# Nanobody swaps against signal recognition particle 19 kDa protein

The target is the signal recognition particle 19 kDa protein of Thermogladius calderae.

Target sequence: MSREYEKRKVVIYPHYIDCSSTRSEGRRVPKSLCVPNPTLEEIEKAARRLGFEVEVEADKKYPRMWRKAGRVVVNKVFSKTRLLKLISMELKKTRG

Starting nanobody, numbered sequentially along the chain: EVQLVESGGGLVQAGGSLRLSCVASGIPLSEHNPAWYRQPPGNERDWVATILDDELLFADSVKGRFTVSRDNAKNTLYLQMNSLEPEDTATYYCWDTDNRIWGQGTLVTVSS

The predicted pose of the binder on its target:
Amino acid sequence: MSREYEKRKVVIYPHYIDCSSTRSEGRRVPKSLCVPNPTLEEIEKAARRLGFEVEVEADKKYPRMWRKAGRVVVNKVFSKTRLLKLISMELKKTRG
Amino acid sequence: EVQLVESGGGLVQAGGSLRLSCVASGIPLSEHNPAWYRQPPGNERDWVATILDDELLFADSVKGRFTVSRDNAKNTLYLQMNSLEPEDTATYYCWDTDNRIWGQGTLVTVSS
Repeated sequence: MSREYEKRKVVIYPHYIDCSSTRSEGRRVPKSLCVPNPTLEEIEKAARRLGFEVEVEADKKYPRMWRKAGRVVVNKVFSKTRLLKLISMELKKTRG
Repeated sequence: EVQLVESGGGLVQAGGSLRLSCVASGIPLSEHNPAWYRQPPGNERDWVATILDDELLFADSVKGRFTVSRDNAKNTLYLQMNSLEPEDTATYYCWDTDNRIWGQGTLVTVSS
């Protein structure tokens, strides 16, 4: 079976981590690990600081938005859940 | 009052081993997401290892050489460092993600 993420590529949207998003709106980390209004730049830098290869795809991941939202693509061996929590931890360190 | 206190650093020869401890007070480490970071001389603090939801995660540079563990009865996080290399020289810090609190750090120097 061919996988889009053979190098364990994981797609990360800012709303996955954003304290402003509810679970139904797509937040995927618990409130204890969320970060308010994370930017693509912050997420990219956090992932790179953790040692991951990272690509930023600016805009067009949300259906028709007044503000364009991008995503970060990370090459990783961790599960998506573990990766999101680890990035959230690093974001909290960077902001503090 | 939350405090993290690291200990166990020192001078060690390349190839040697060292065990660091981080004693927490004011928080139960079993309910938190603690991590080890290190700051090489003249550099920023880099992630080393963490326990996230009871899973052990490591930076690629230390995988296979370092182990992280927790003793809940002593409220202590450990970092076992084996096969040390001069590049591992740094001040090692304990970090509590939930409270965003650092310890004071413990210096590890690896001589060749």

Every structure and outcome here is computed rather than measured, with each effect judged by a predicted interface score.

## L52D and T97R

Problem: The starting nanobody is the first reference. Its Leu52 in CDR2 rests against target Lys85 and Leu86, and its Thr97 in CDR3 against target Met89 and Lys92. What do L52D and T97R do?

Solution: The design is far inferior by the score and has no reliable predicted placement. Charges may suit these largely nonpolar contacts poorly, though either swap could be responsible.

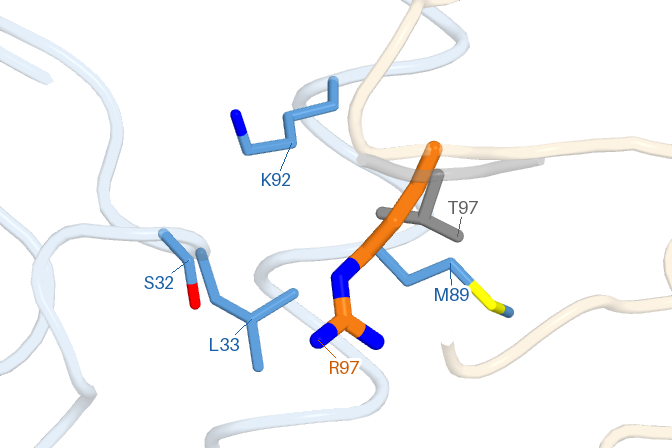
T97R is overlaid on the reference pose near target Met89 and Lys92, with the old side chain gray, the new one orange and target residues blue. In every panel, a dashed line is a polar contact in that particular model; the discussion ignores those that don't recur across predictions.

## E55M and R100I

Problem: Binder Glu55 in CDR2 forms a salt bridge with target Arg82, while Arg100 in CDR3 only grazes target Lys92, Arg95 and Gly96. How do E55M and R100I fare?

Solution: By the score, the pair is far inferior, and its pose is uncertain. Methionine cannot balance arginine's charge, so the missing salt bridge is a plausible cause.

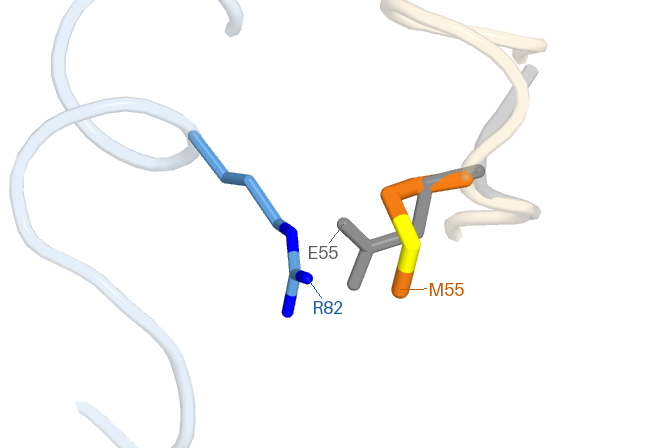
E55M is shown beside target Arg82.

## E55D and R100F

Problem: What if E55D shortens the acid paired with target Arg82, while R100F puts a ring at the light contact with target Lys92, Arg95 and Gly96?

Solution: This design is also far inferior by the score, with no dependable pose. Glutamate's reach may matter as well as its charge, although the phenylalanine could be at fault instead.

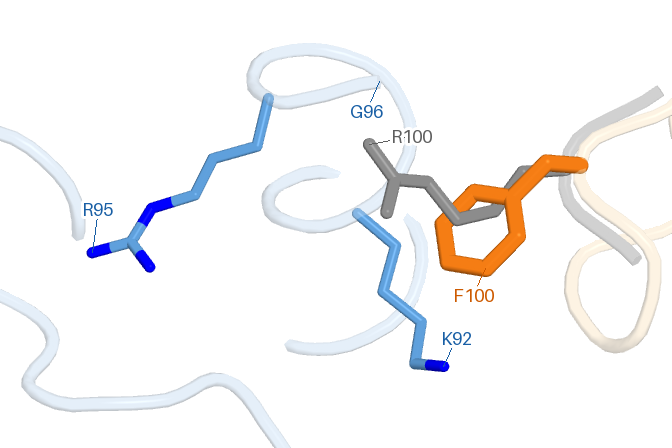
R100F appears with target Lys92, Arg95 and Gly96.

## L52V and L57G

Problem: In CDR2, Leu52 touches target Lys85 and Leu86, and Leu57 lies against target Phe78. What follows from L52V and L57G?

Solution: The result is far inferior by the score, and the nanobody finds no clear position. Both swaps remove hydrophobic surface, and glycine also loosens the backbone, so this patch is probably less well covered.

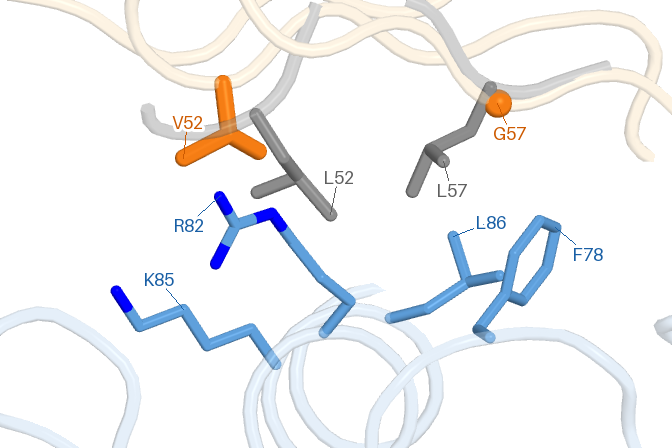
L52V and L57G are overlaid on the reference pose with target Phe78, Arg82, Lys85 and Leu86.

## T97P and D98E

Problem: In CDR3, Thr97 contacts target Met89 and Lys92, while Asp98 hardly reaches target Leu33. What comes of T97P and D98E?

Solution: The design is superior by the score and becomes the reference. Pro97 sits against target Leu33 and Met89, with a backbone hydrogen bond to target Lys92. Glu98 now meets target Ser32 and Leu33. The added contact with this target loop may outweigh a loss elsewhere, as binder Ala35 and Trp47 come away from target Met89.

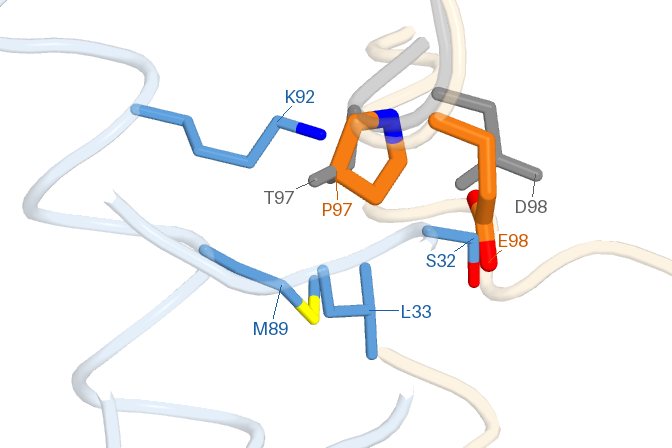
T97P and D98E are shown with target Ser32, Leu33, Met89 and Lys92.

## L52I and E55I

Problem: Binder Leu52 now touches target Arg82, Lys85, Leu86 and Met89, and binder Glu55 still pairs with that arginine. How do L52I and E55I compare?

Solution: They are far inferior by the score. Ile52 keeps its neighbors except target Met89, while Ile55 touches target Arg82 without a salt bridge. Nonpolar contact seems a poor substitute for the charge pair.

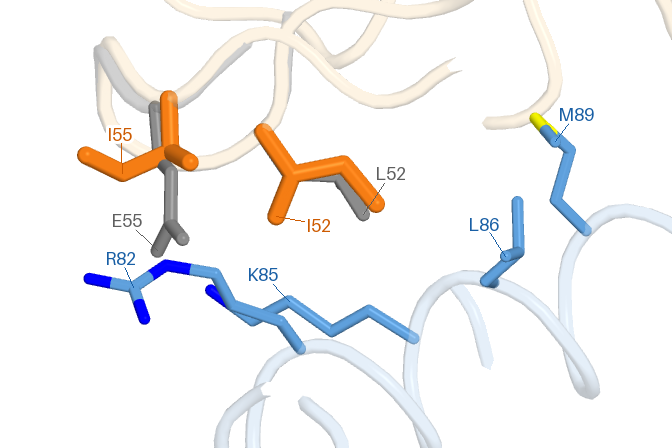
L52I and E55I appear with target Arg82, Lys85, Leu86 and Met89.

## N33V and E55I

Problem: Asn33 in CDR1 just brushes target Leu33 and Met89. What happens when N33V accompanies E55I, which replaces the acidic partner of target Arg82?

Solution: By the score, the design is far inferior, and no trustworthy pose emerges. Every swap of binder Glu55 so far comes with a large drop, which casts suspicion on E55I.

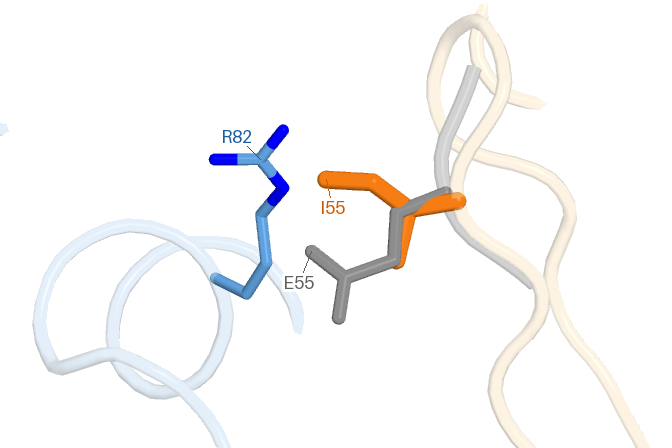
E55I is overlaid on the reference pose beside target Arg82.

## N33V and P97T

Problem: Binder Asn33 makes little contact, while Pro97 touches target Leu33 and Met89 and has a backbone hydrogen bond to target Lys92. What does N33V do alongside P97T?

Solution: This combination is superior by the score and becomes the reference, with Glu98 retained. Val33 settles against target Leu33, and Thr97 contacts target Leu33, Met89 and Lys92. Binder Ala35, Tyr37 and Trp47 all regain target Met89. Fuller hydrophobic packing is the likely reason, though neither swap can take sole credit.

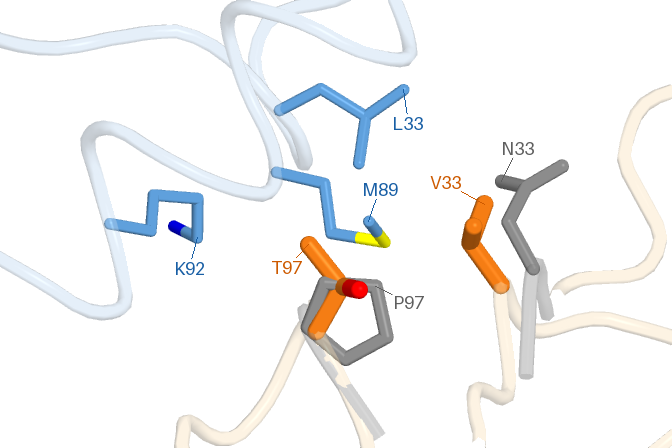
N33V and P97T are shown with target Leu33, Met89 and Lys92.

## L52R and E98Q

Problem: Binder Leu52 lies against target Arg82, Lys85 and Leu86, and binder Glu98 against target Ser32 and Leu33. What is the effect of L52R and E98Q?

Solution: The design is far inferior by the score and cannot be placed with confidence. An arginine next to two positive target side chains probably meets repulsion. The part played by E98Q is unclear.

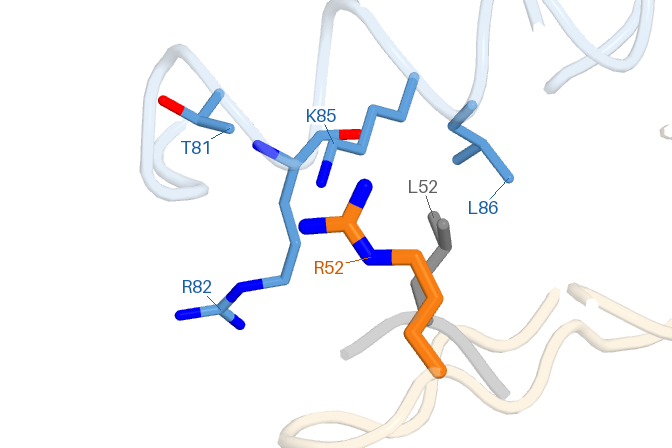
L52R is overlaid on the reference pose near target Arg82, Lys85 and Leu86.

## L52I and R100Q

Problem: Binder Leu52 has those same neighbors, while Arg100 leans on target Lys92 and hydrogen-bonds to the target backbone at Lys92 and Arg95. How do L52I and R100Q fare?

Solution: Superior by the score, this design becomes the reference. Ile52 touches target Lys85 and Leu86, and Gln100 keeps both interactions with target Lys92. Binder Lys63 also no longer sits close to target Lys76. Less repulsion from a positive surface may help, but the direct contacts alone do not explain the gain.

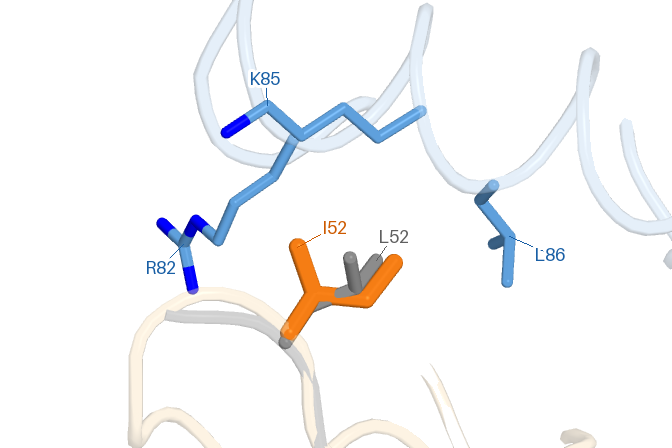
L52I appears with target Arg82, Lys85 and Leu86.

## T50I and D53R

Problem: In CDR2, Thr50 touches target Met89, and Asp53 forms a salt bridge with target Lys85. What do T50I and D53R bring?

Solution: By the score they are far inferior, leaving the pose unresolved. Reversing the charge opposite the lysine likely turns attraction into repulsion, and the larger Ile50 may add crowding.

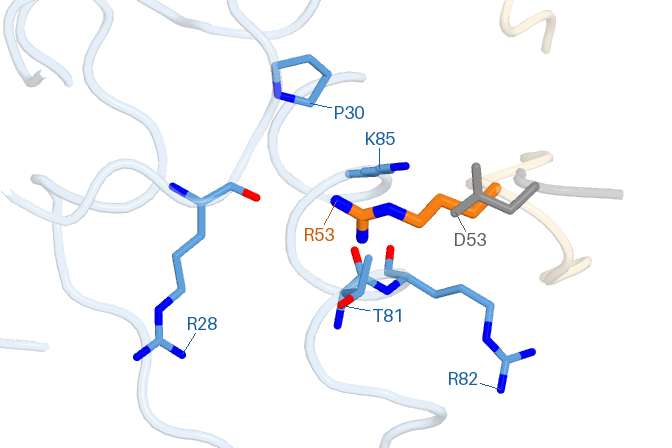
D53R is overlaid on the reference pose near target Arg28, Arg82 and Lys85.

## V33N and T97I

Problem: Binder Val33 and Thr97 both touch target Leu33, and the threonine also meets target Met89 and Lys92. What follows from V33N and T97I?

Solution: The design is far inferior by the score. Ile97 keeps the same partners, but Asn33 scarcely reaches target Leu33. Binder Glu98 loses target Ser32 and Leu33, and Gln100 no longer rests against target Lys92. Together the swaps appear to loosen this edge of the interface.

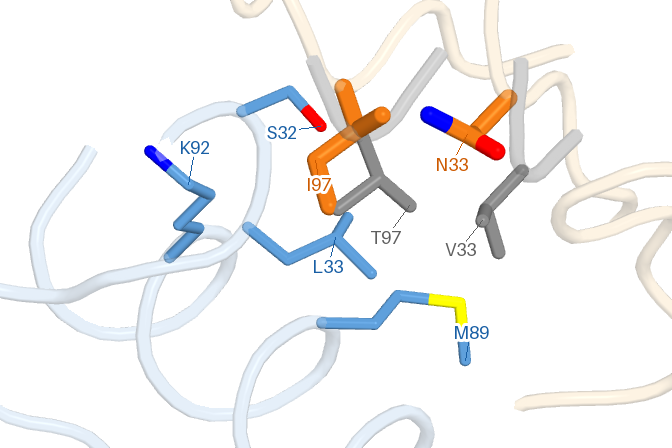
V33N and T97I are shown with target Ser32, Leu33, Met89 and Lys92.

## I52F and T97E

Problem: Binder Ile52 sits against target Lys85 and Leu86, and binder Thr97 among target Leu33, Met89 and Lys92. How do I52F and T97E compare?

Solution: The pair is far inferior by the score, with no credible placement. The ring may be too bulky, or the acid may be costly to bury beside leucine and methionine.

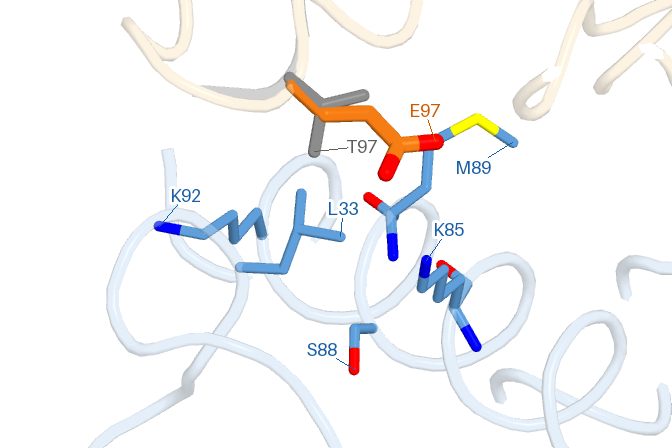
T97E is overlaid on the reference pose near target Leu33, Met89 and Lys92.

## D53L and T97Y

Problem: Binder Asp53 pairs with target Lys85, while Thr97 adjoins target Leu33, Met89 and Lys92. What comes of D53L and T97Y?

Solution: Far inferior by the score, the design lacks a settled pose. Leucine cannot form the salt bridge, and tyrosine may overfill the space that threonine occupies.

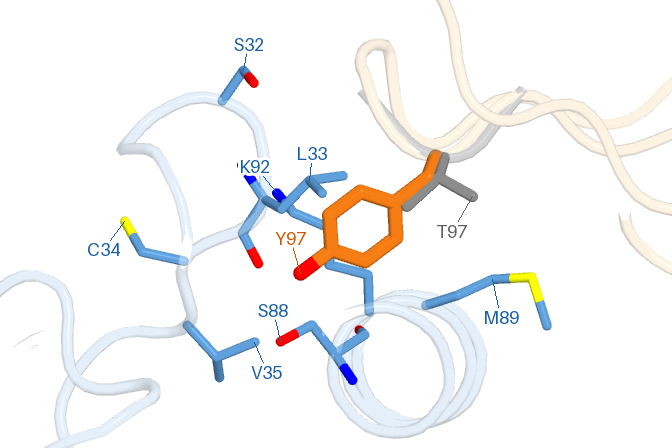
T97Y is overlaid on the reference pose near target Leu33, Ser88, Met89 and Lys92.

## D53G and Q100E

Problem: Binder Asp53 bridges to target Lys85, and Gln100 hydrogen-bonds to the backbone of target Lys92. What if D53G removes one acid while Q100E adds another?

Solution: The design is far inferior by the score, and its placement is doubtful. Net charge is unchanged, which suggests that the location of the acid matters, although glycine's flexibility may also contribute.

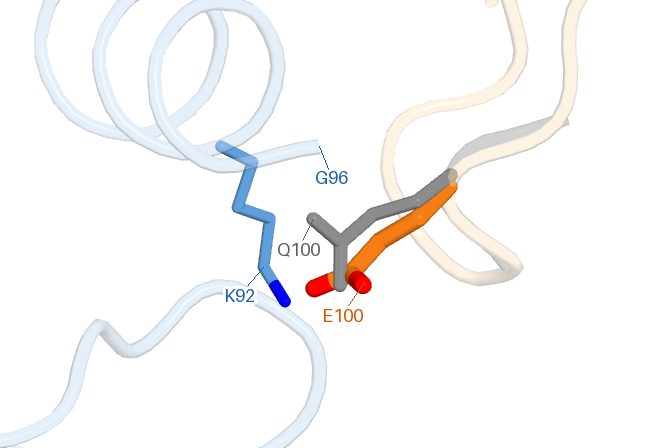
Q100E is overlaid on the reference pose beside target Lys92 and Gly96.

## D53E and L57R

Problem: Binder Asp53 pairs with target Lys85, and Leu57 covers target Phe78, Arg82 and Leu86. What do D53E and L57R do?

Solution: By the score, the result is far inferior, without a reliable pose. Arg57 would bring positive charge to a hydrophobic patch beside an arginine, and the longer acid may fit the lysine less well.

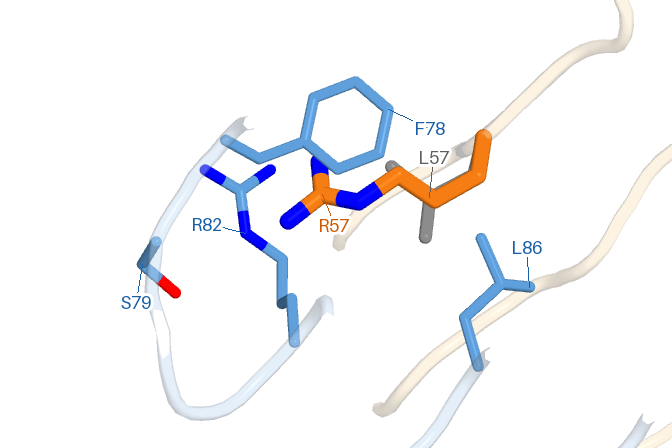
L57R is overlaid on the reference pose near target Phe78, Arg82 and Leu86.

## L57I and Q100E

Problem: Binder Leu57 covers that same patch, while Gln100 touches target Lys92 and hydrogen-bonds to its backbone. How do L57I and Q100E fare?

Solution: The design is about level by the score, so the reference stays. Ile57 keeps only target Phe78, and Glu100 trades the hydrogen bond for a salt bridge with target Lys92. The effects may cancel, or both may be small. Tolerance of Q100E here points to D53G as the likelier cause of the earlier drop.

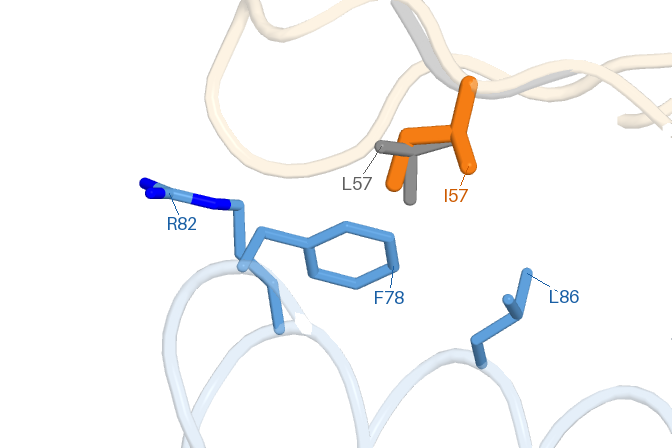
L57I appears with target Phe78, Arg82 and Leu86.

## N33V, L52I, D98E and R100Q together

The best design overall carries these four swaps, with Thr97 restored, and is far superior to the start by the score. Its interface is predicted with confidence.

Final sequence: EVQLVESGGGLVQAGGSLRLSCVASGIPLSEHVPAWYRQPPGNERDWVATIIDDELLFADSVKGRFTVSRDNAKNTLYLQMNSLEPEDTATYYCWDTENQIWGQGTLVTVSS

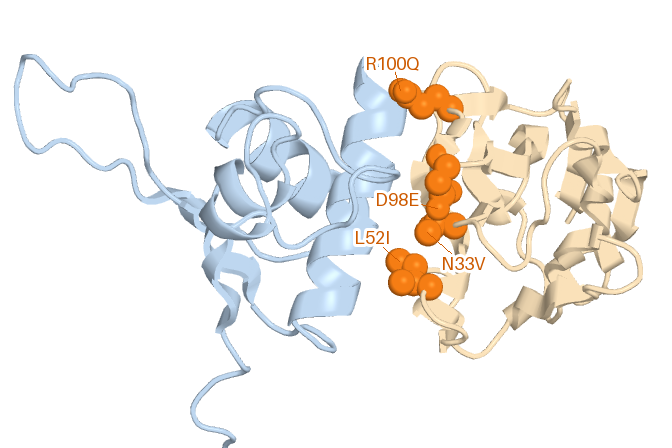
The whole final complex shows the target in pale blue and the binder in pale orange, with side chains that differ from the start as orange spheres.

## What does this target want from a binder?

The predictions favor acids placed opposite the target's positive side chains: binder Asp53 with target Lys85, Glu55 with target Arg82, and Glu44 with target Arg49. Every design that changes position 53 or 55 is far inferior by the score, even with the other acid, though a second swap is always present.

They also favor moderately sized hydrophobic side chains, with binder Val33 on target Leu33, and Ile52 and Leu57 over the patch around target Leu86 and Phe78. Binder Ala35, Tyr37, Trp47 and Thr50 surround target Met89, while Trp95 and Trp102 lie against target Lys93, although most of these positions go untested. In CDR3, the preferred combination is a compact Thr97, a Glu98 long enough to reach target Ser32 and Leu33, and glutamine or perhaps glutamate at 100 beside target Lys92.

Because all swaps come in pairs, the cautions are inferences. The predictions argue against charge or an aromatic ring at binder position 52, glycine or arginine at 57, large or charged side chains at 97, and any loss of the salt bridges at 53 and 55.